Designing an antibody against a SufE family protein

The target is a SufE family protein from Salinimonas: MLAGKTLSAPDSTNAIAHNEVAGCQSLVYLWASEASHKTACFQGWSDAKIIRGVLAVLLEKANALTYEQVLTFDFALYLDQIGLSRHLSQSRADGITQVISRLKTLAFTLQ

The starting antibody Fv, with each chain numbered sequentially: VH: QVQLQESGPGLVKPSETLSLTCTVSGFSFNIDYSHWVRQAPGKGLEWLGVILILGIIYYNTPFTSRLTISVDTSKNQFSLKLSSVTAADTAVYYCARLQDDEDDHWGQGTLVTVSS VL: EIVLTQSPDFQSVTPKEKVTITCRASQSVFRLLHWYQQKPDQSPKLLIKHISTLESGIPSRFSGSGSGTDFTLTINSLEAEDAATYYCQQDGIDPDTFGQGTKLEIK

Modelled complex:
């Protein structure tokens, strides 16, 4: 029996307006730092438990990819293939689209 | 429209395993964000654990060694097993669906007494 | 683990009076603070979600306020049917936690 891992809420240096993802019904933070010359360390959190769970899956994938791979990877298809998209309302799905767009913007900026 | 109902034995002997099932009915056939909560007689509410997406289970820290939550999606059920029980585990046990976008849904609760 | 401390533990109140119950969190829970009502032999009932959003079907005499660590539930003209135990609950920082409860009785 294993306790599930959840995302940690951001501290005060990361819970800032710059890191908020626009266009989401819930509060969503997403930020990144360089992990190597080709990879980032992406982090995020949401005040909605459903979005927090989807973020955890997205960030696990994104943190395993190079910047170039993040920029080209189809995260929406990935979520659909693992069965997560059927658990989302339209407004949640729209919010996740904004998160994916922001994730790619962060990767582009850091590369 | 969603309804939750707890079921299981009302009496459990000390050192044995307490076992309960929550059956979910109604429009929803998604059990994500389903919780177990208990309340000792005359006491407050105590959160036990939750089912997250992808079947991830998160347990309240004091219970991580004794508590197992499991899911049977074919029966639209989720279950609780609490091992090595003592009189301190006597409580009303509730299952609940507590999701951000929906009204709360609680079962009616079932009293489980731990006694010889 | 976030500790939610309610005050008072118990209050005997007169109908039509204003009642205030407080909840203090051991650290910020953002806006993820909710209020439940529980009557004897009943399941908890959600009154207020996200500090101040009144749930459908809940009388307007109930209101919530606060931010961060300090929160208040107010009943503005108590009715006899409001005799119950009230809990604050947070789900922003895992694990979810409840306050110890505030029992209201009618004088």
């Amino acid at each position: 029996m294993l306790a599930g891992k959840t995302l940690s809420a951001p501290d005060s240096t990361n819970a800032i307006a710059h890191n908020e993802v626009a266009g989401c019904q819930s509060l969503v933070y997403l930020w990144a730092s360089e992990a190597s010359h080709k990879t980032a360390c992406f982090q995020g959190w949401s005040d909605a438990k459903i979005i927090r769970g989807v973020l955890a899956v997205l960030l696990e994938k994104a943190n395993a990819l190079t910047y170039e791979q993040v920029l080209t990877f189809d995260f929406a298809l990935y979520l659909d293939q693992i069965g997560l998209s059927r658990h989302l309302s339209q407004s949640r799905a729209d919010g996740i689209t904004q998160v994916i767009s922001r994730l790619k913007t962060l990767a582009f900026t850091l590369q | 429209q969603v309804q939750l109902q707890e079921s299981g034995p009302g009496l459990v002997k000390p050192s044995e395993t307490l076992s309960l099932t929550c059956t979910v009915s109604g429009f929803s056939f998604n059990i994500d964000y389903s919780h177990w909560v208990r309340q000792a007689p005359g006491k407050g509410l105590e959160w036990l654990g939750v089912i997250l997406i992808l079947g991830i289970i998160y347990y309240n820290t004091p219970f991580t060694s004794r508590l197992t939550i499991s899911v049977d999606t074919s029966k639209n059920q989720f279950s609780l097993k609490l091992s090595s029980v003592t009189a301190a585990d006597t409580a009303v046990y509730y299952c609940a669906r507590l999701q951000d976008d929906e009204d709360d849904h609680w079962g009616q609760g079932t009293l489980v007494t731990v006694s010889s | 683990e976030i500790v939610l401390t309610q005050s008072p533990d118990f209050q005997s109140v007169t109908p039509k009076e204003k009642v205030t119950i407080t909840c203090r969190a051991s650290q910020s829970v953002f806006r993820l603070l909710h209020w439940y009502q529980q009557k004897p032999d009943q399941s908890p009932k959600l009154l207020i979600k996200h500090i101040s959003t009144l749930e459908s079907g809940i009388p307007s005499r109930f209101s919530g306020s606060g931010s961060g660590t300090d929160f208040t539930l107010t009943i503005n003209s108590l009715e006899a049917e409001d005799a119950a135990t009230y809990y604050c609950q947070q789900d922003g920082i895992d694990p979810d936690t409840f306050g110890q409860g505030t029992k209201l009785e009618i004088k």

Every structure and binding outcome here comes from computation, not from experiment.

1. What happens when VL CDR1 takes two swaps, F to M at position 30 and R to L at position 31? Computed binding drops sharply, so the starting design remains the template, our running best. VL F30 lies against target A9 and W45, while VL R31 forms a salt bridge with target D47. Leucine cannot replace that charge, but the new complex cannot be modelled reliably, and neither swap can be singled out.

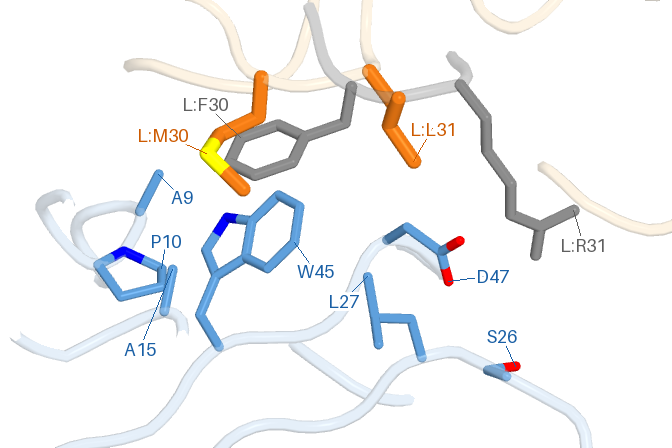
VL F to M at position 30 and R to L at position 31 near target A9, W45 and D47, with old side chains gray, new ones orange and target residues blue. Throughout, dashed lines are the polar contacts of just the one model drawn; some don't hold up in repeat predictions, and the text doesn't count them.

2. How does D to P at position 32 fare in VH CDR1? It is predicted to weaken binding. The aspartate hydrogen-bonds to target H87, which proline's side chain cannot do. Proline may also distort the loop, though there is no dependable structure to check.

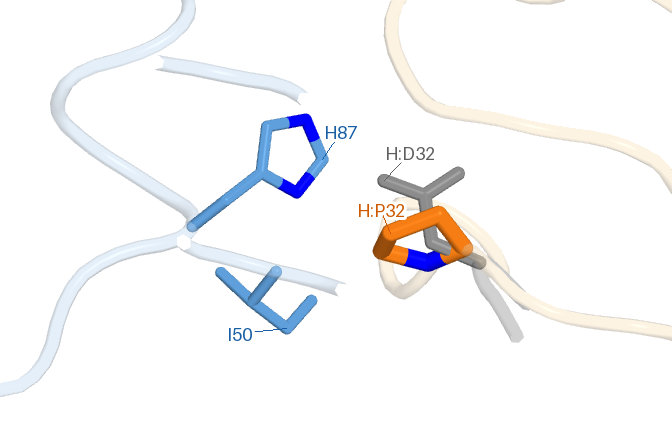
VH D to P at position 32, beside target I50 and H87.

3. What about L to T at position 52 with L to I at position 54, in VH CDR2? The modelled interface deteriorates. VH position 52 gives up a glancing contact with target T6, while VH I54 keeps target L84 and adds I82. Neighboring contacts both appear and vanish, leaving no clear cause.

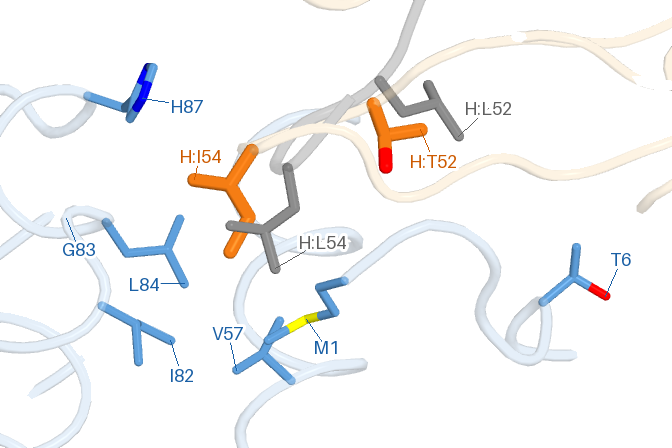
VH L to T at position 52 and L to I at position 54, with target T6, I82 and L84.

4. What comes of Y to I at position 33 in VH CDR1, plus Y to T at position 59 in VH CDR2? The predicted effect is negative. Isoleucine still touches target K49 and I50, but tyrosine's hydrogen bond to the K49 backbone disappears and the antibody shifts. VH position 59 makes no lasting contact either way, though it could matter indirectly.

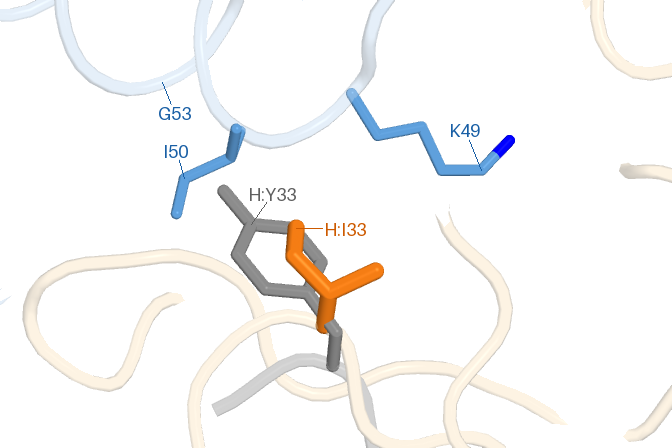
VH Y to I at position 33, near target K49 and I50.

5. And Y to L at position 33 of VH, alone? This swap is predicted to be neutral, and the template stays. Leucine also keeps the packing on target K49 and I50 without the hydrogen bond, so that bond appears dispensable. Other contacts rearrange and may compensate: VL D94 trades its hydrogen bond to target T6 for a salt bridge with target K49.

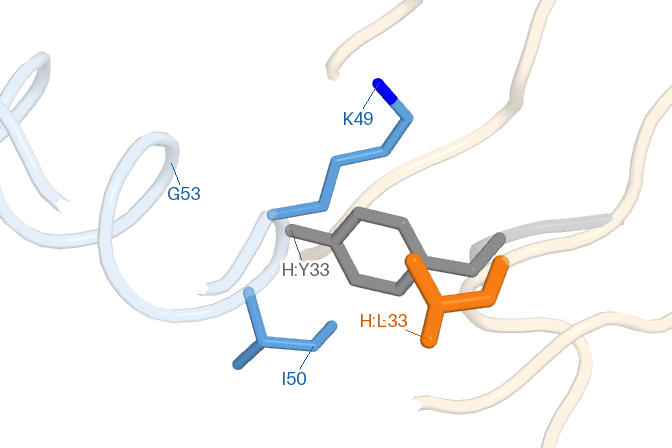
VH Y to L at position 33, near target K49 and I50.

6. What follows from N to L at position 30 in VH CDR1 and I to R at position 56 in VH CDR2? Computed binding goes up, and this design becomes the template. VH L30 packs against target H87 where asparagine made a hydrogen bond, and VH I31 joins it. VH R56 keeps the contact with target G4 and adds a salt bridge to target E60. Either the nonpolar packing or the charge pair could be responsible.

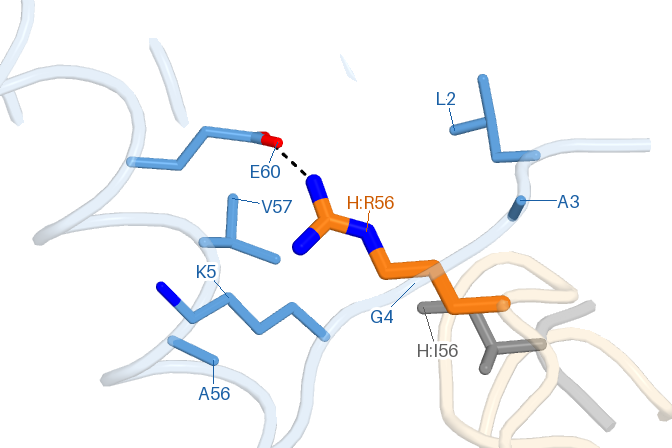
VH I to R at position 56, with target G4 and E60.

7. How does VL respond to F to I at position 30 in CDR1 and D to N at position 94 in CDR3? The pair is predicted to be deleterious. In the template, VL F30 spans target A9, P10 and W45, whereas isoleucine reaches only W45. VL N94 preserves the hydrogen bond to target T6, making the missing ring the likelier cause.

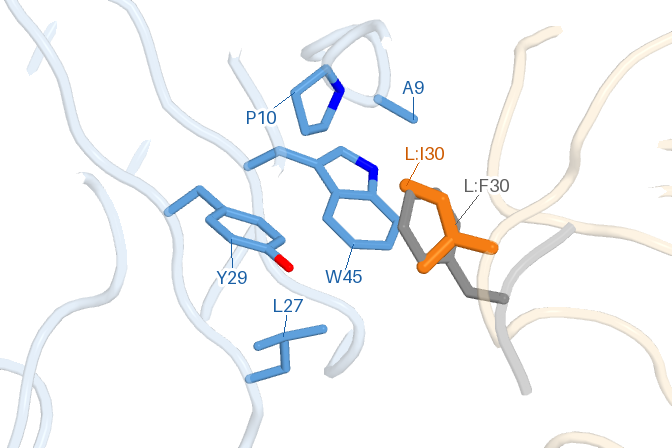
VL F to I at position 30, beside target A9, P10 and W45.

8. What if VL instead takes F to E at position 30 and, in CDR3, G to D at position 92? The modelled interface deteriorates badly. Glutamate only grazes target A9, abandoning the ring's nonpolar patch, and the backbone hydrogen bond from VL position 92 to target W45 is lost. Several VH contacts go too, suggesting that the disturbance spreads.

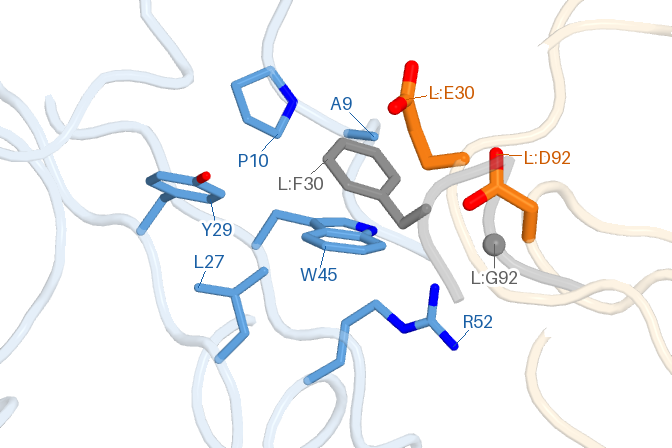
VL F to E at position 30 and G to D at position 92, with target A9, P10 and W45.

9. Does G to H at position 92 of VL matter by itself? It is predicted to weaken binding greatly. Histidine rests against target A9, but the backbone bond to target W45 disappears and VL L32 leaves target D47. Having no side chain probably lets glycine bring the backbone close enough to bond.

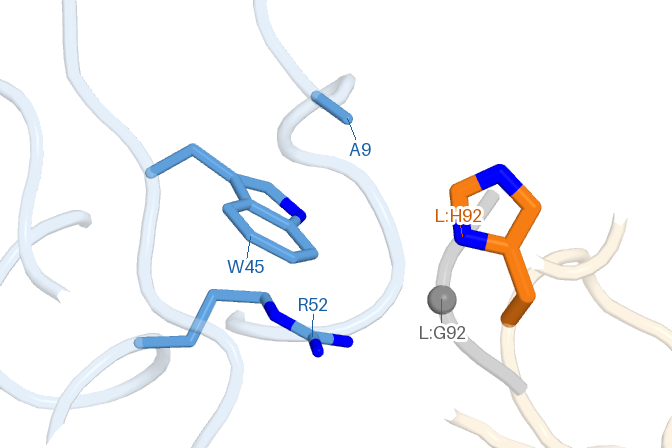
VL G to H at position 92, near target A9, W45 and R52.

10. What does L to W at position 54 do in VH CDR2? Computed binding goes down. Leucine touches target V57 and L84, while tryptophan retains only L84, and VH I31 loses target H87. The large ring seems to fit this nonpolar surface less well.

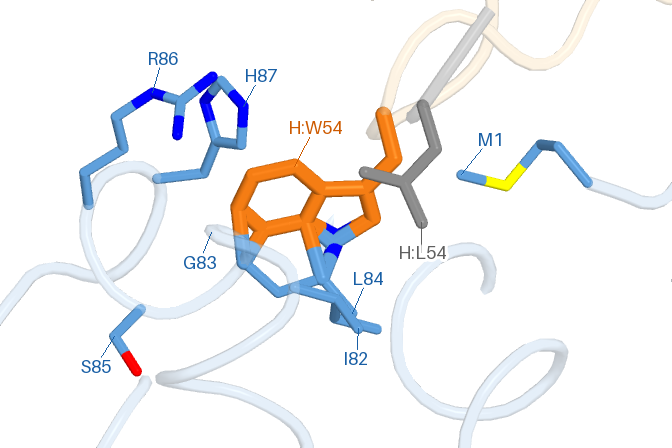
VH L to W at position 54, beside target I82, L84 and H87.

11. Next door in VH, how about I to F at position 53? The predicted effect is negative. Phenylalanine adds target V57 to isoleucine's contacts with G53, V54 and L84, but VH R56 loses its salt bridge to target E60. Extra bulk may displace the loop at a neighbor's expense.

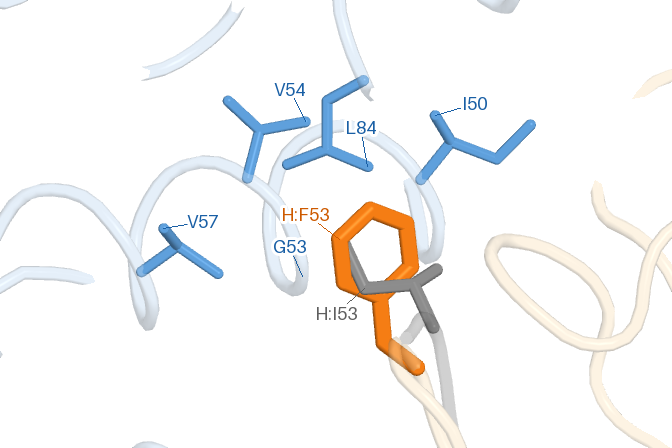
VH I to F at position 53, with target G53, V54, V57 and L84.

12. What happens in VH CDR3 with L to V at position 98 and D to I at position 100? Together they are predicted to weaken binding. VH position 98 loses its backbone hydrogen bond to target K49. VH D100 bonds to the backbone of target K49 and I50, a job isoleucine's side chain cannot do, and the replacement makes no stable contact.

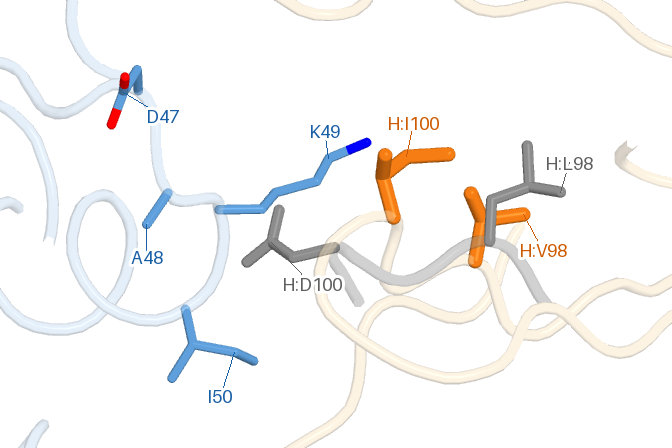
VH L to V at position 98 and D to I at position 100, near target A48, K49 and I50.

13. How about I to V at position 53 in VH CDR2 with I to E at position 93 in VL CDR3? The modelled interface improves, and both swaps enter the template. The smaller valine keeps target G53 and L84 but lets go of V54. VL E93 settles against target S8, where isoleucine only brushed target A9; a polar side chain may suit this loop better.

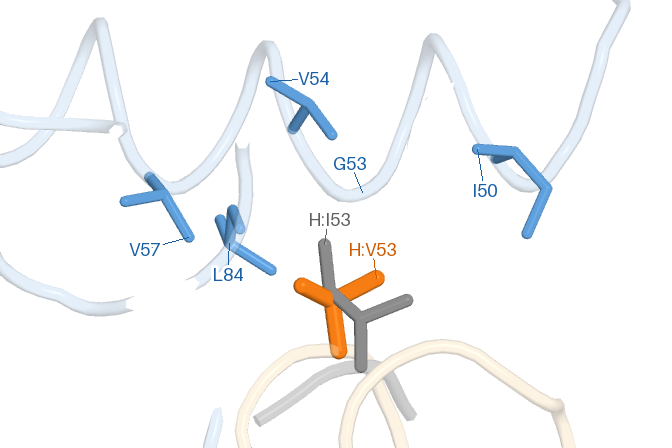
VH I to V at position 53, with target G53, V54 and L84.

14. What if one swap is reversed, V to I at position 53 of VH? Computed binding is essentially unchanged, so the template keeps valine. Isoleucine adds contacts with target V54 and V57 to no evident benefit. This points to VL E93 as the source of the previous gain.

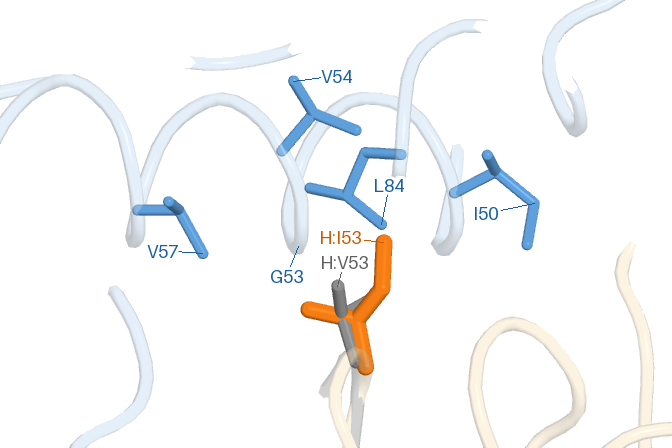
VH V to I at position 53, with target V54, V57 and L84.

15. Does L to M at position 54 of VH make a difference? The swap is predicted to be neutral and is not kept. Methionine holds target L84 and exchanges target V57 for I82, plausibly an even trade for a flexible nonpolar chain.

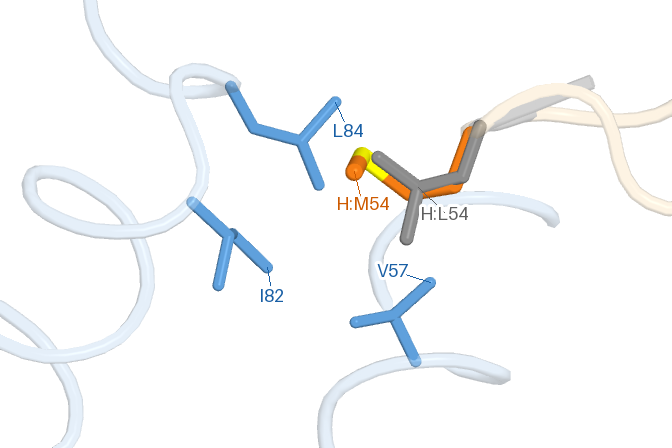
VH L to M at position 54, beside target V57, I82 and L84.

16. What results from H to P at position 35 in VH CDR1 and G to E at position 92 in VL CDR3? Computed binding falls steeply. VH position 35 loses a faint contact with target K49. VL E92 merely skims the target, the backbone bond to target W45 is gone, and the antibody shifts. This echoes the other glycine replacements, although proline may contribute.

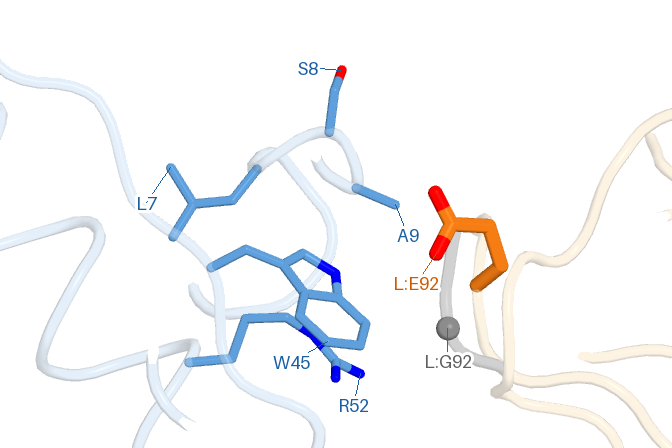
VL G to E at position 92, near target S8, A9 and W45.

17. How does L to N at position 32 fare in VL CDR1? It is predicted to strengthen binding and joins the template. Leucine lies against target W45 and D47; asparagine gives up W45 but stays on D47 and hydrogen-bonds to its backbone. VL G92 also gains a backbone bond to target R52. A small amide appears to suit this polar spot.

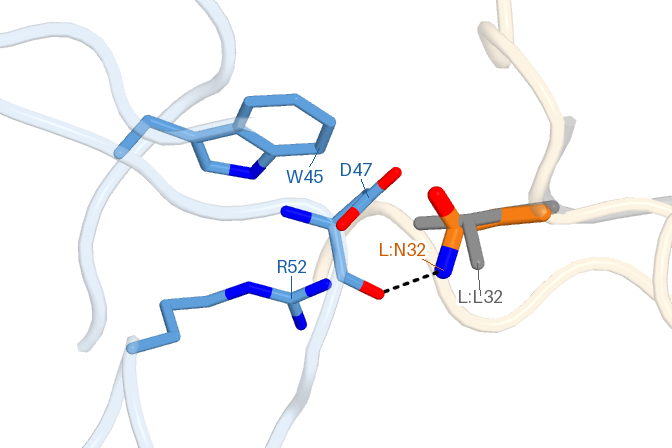
VL L to N at position 32, with target W45, D47 and R52.

Design 17 is the best overall, with predicted binding far stronger than at the start. It carries VH L30, V53 and R56, together with VL N32 and E93.

Its sequence: VH: QVQLQESGPGLVKPSETLSLTCTVSGFSFLIDYSHWVRQAPGKGLEWLGVILVLGRIYYNTPFTSRLTISVDTSKNQFSLKLSSVTAADTAVYYCARLQDDEDDHWGQGTLVTVSS VL: EIVLTQSPDFQSVTPKEKVTITCRASQSVFRNLHWYQQKPDQSPKLLIKHISTLESGIPSRFSGSGSGTDFTLTINSLEAEDAATYYCQQDGEDPDTFGQGTKLEIK

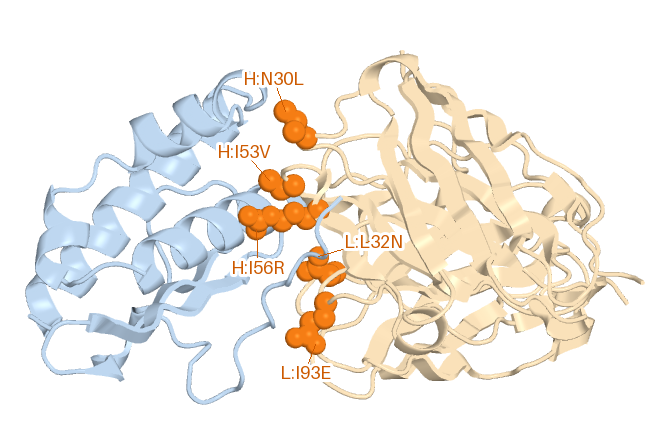
The final complex, with the target pale blue, the antibody pale orange and side chains that differ from the start as orange spheres.

So what does this target want? In VH, the predictions favor moderately sized nonpolar side chains at positions 53 and 54, against target G53, V57 and L84, and disfavor aromatics there. They favor VH L30 on target H87 and VH R56 opposite target E60, though these arrive only as a pair. Around target K49 and I50, they support tyrosine or leucine at VH position 33 and keeping the hydrogen bonds of VH L98 and D100.

In VL, the predictions favor an aromatic F30 over target A9, P10 and W45, a positive R31 and a polar N32 at target D47, and E93 beside target S8. Most consistently, they favor glycine at VL position 92, whose backbone bonds to target W45 and R52. Designs that replace VL G92 or F30, or put proline into VH CDR1, all lose computed binding.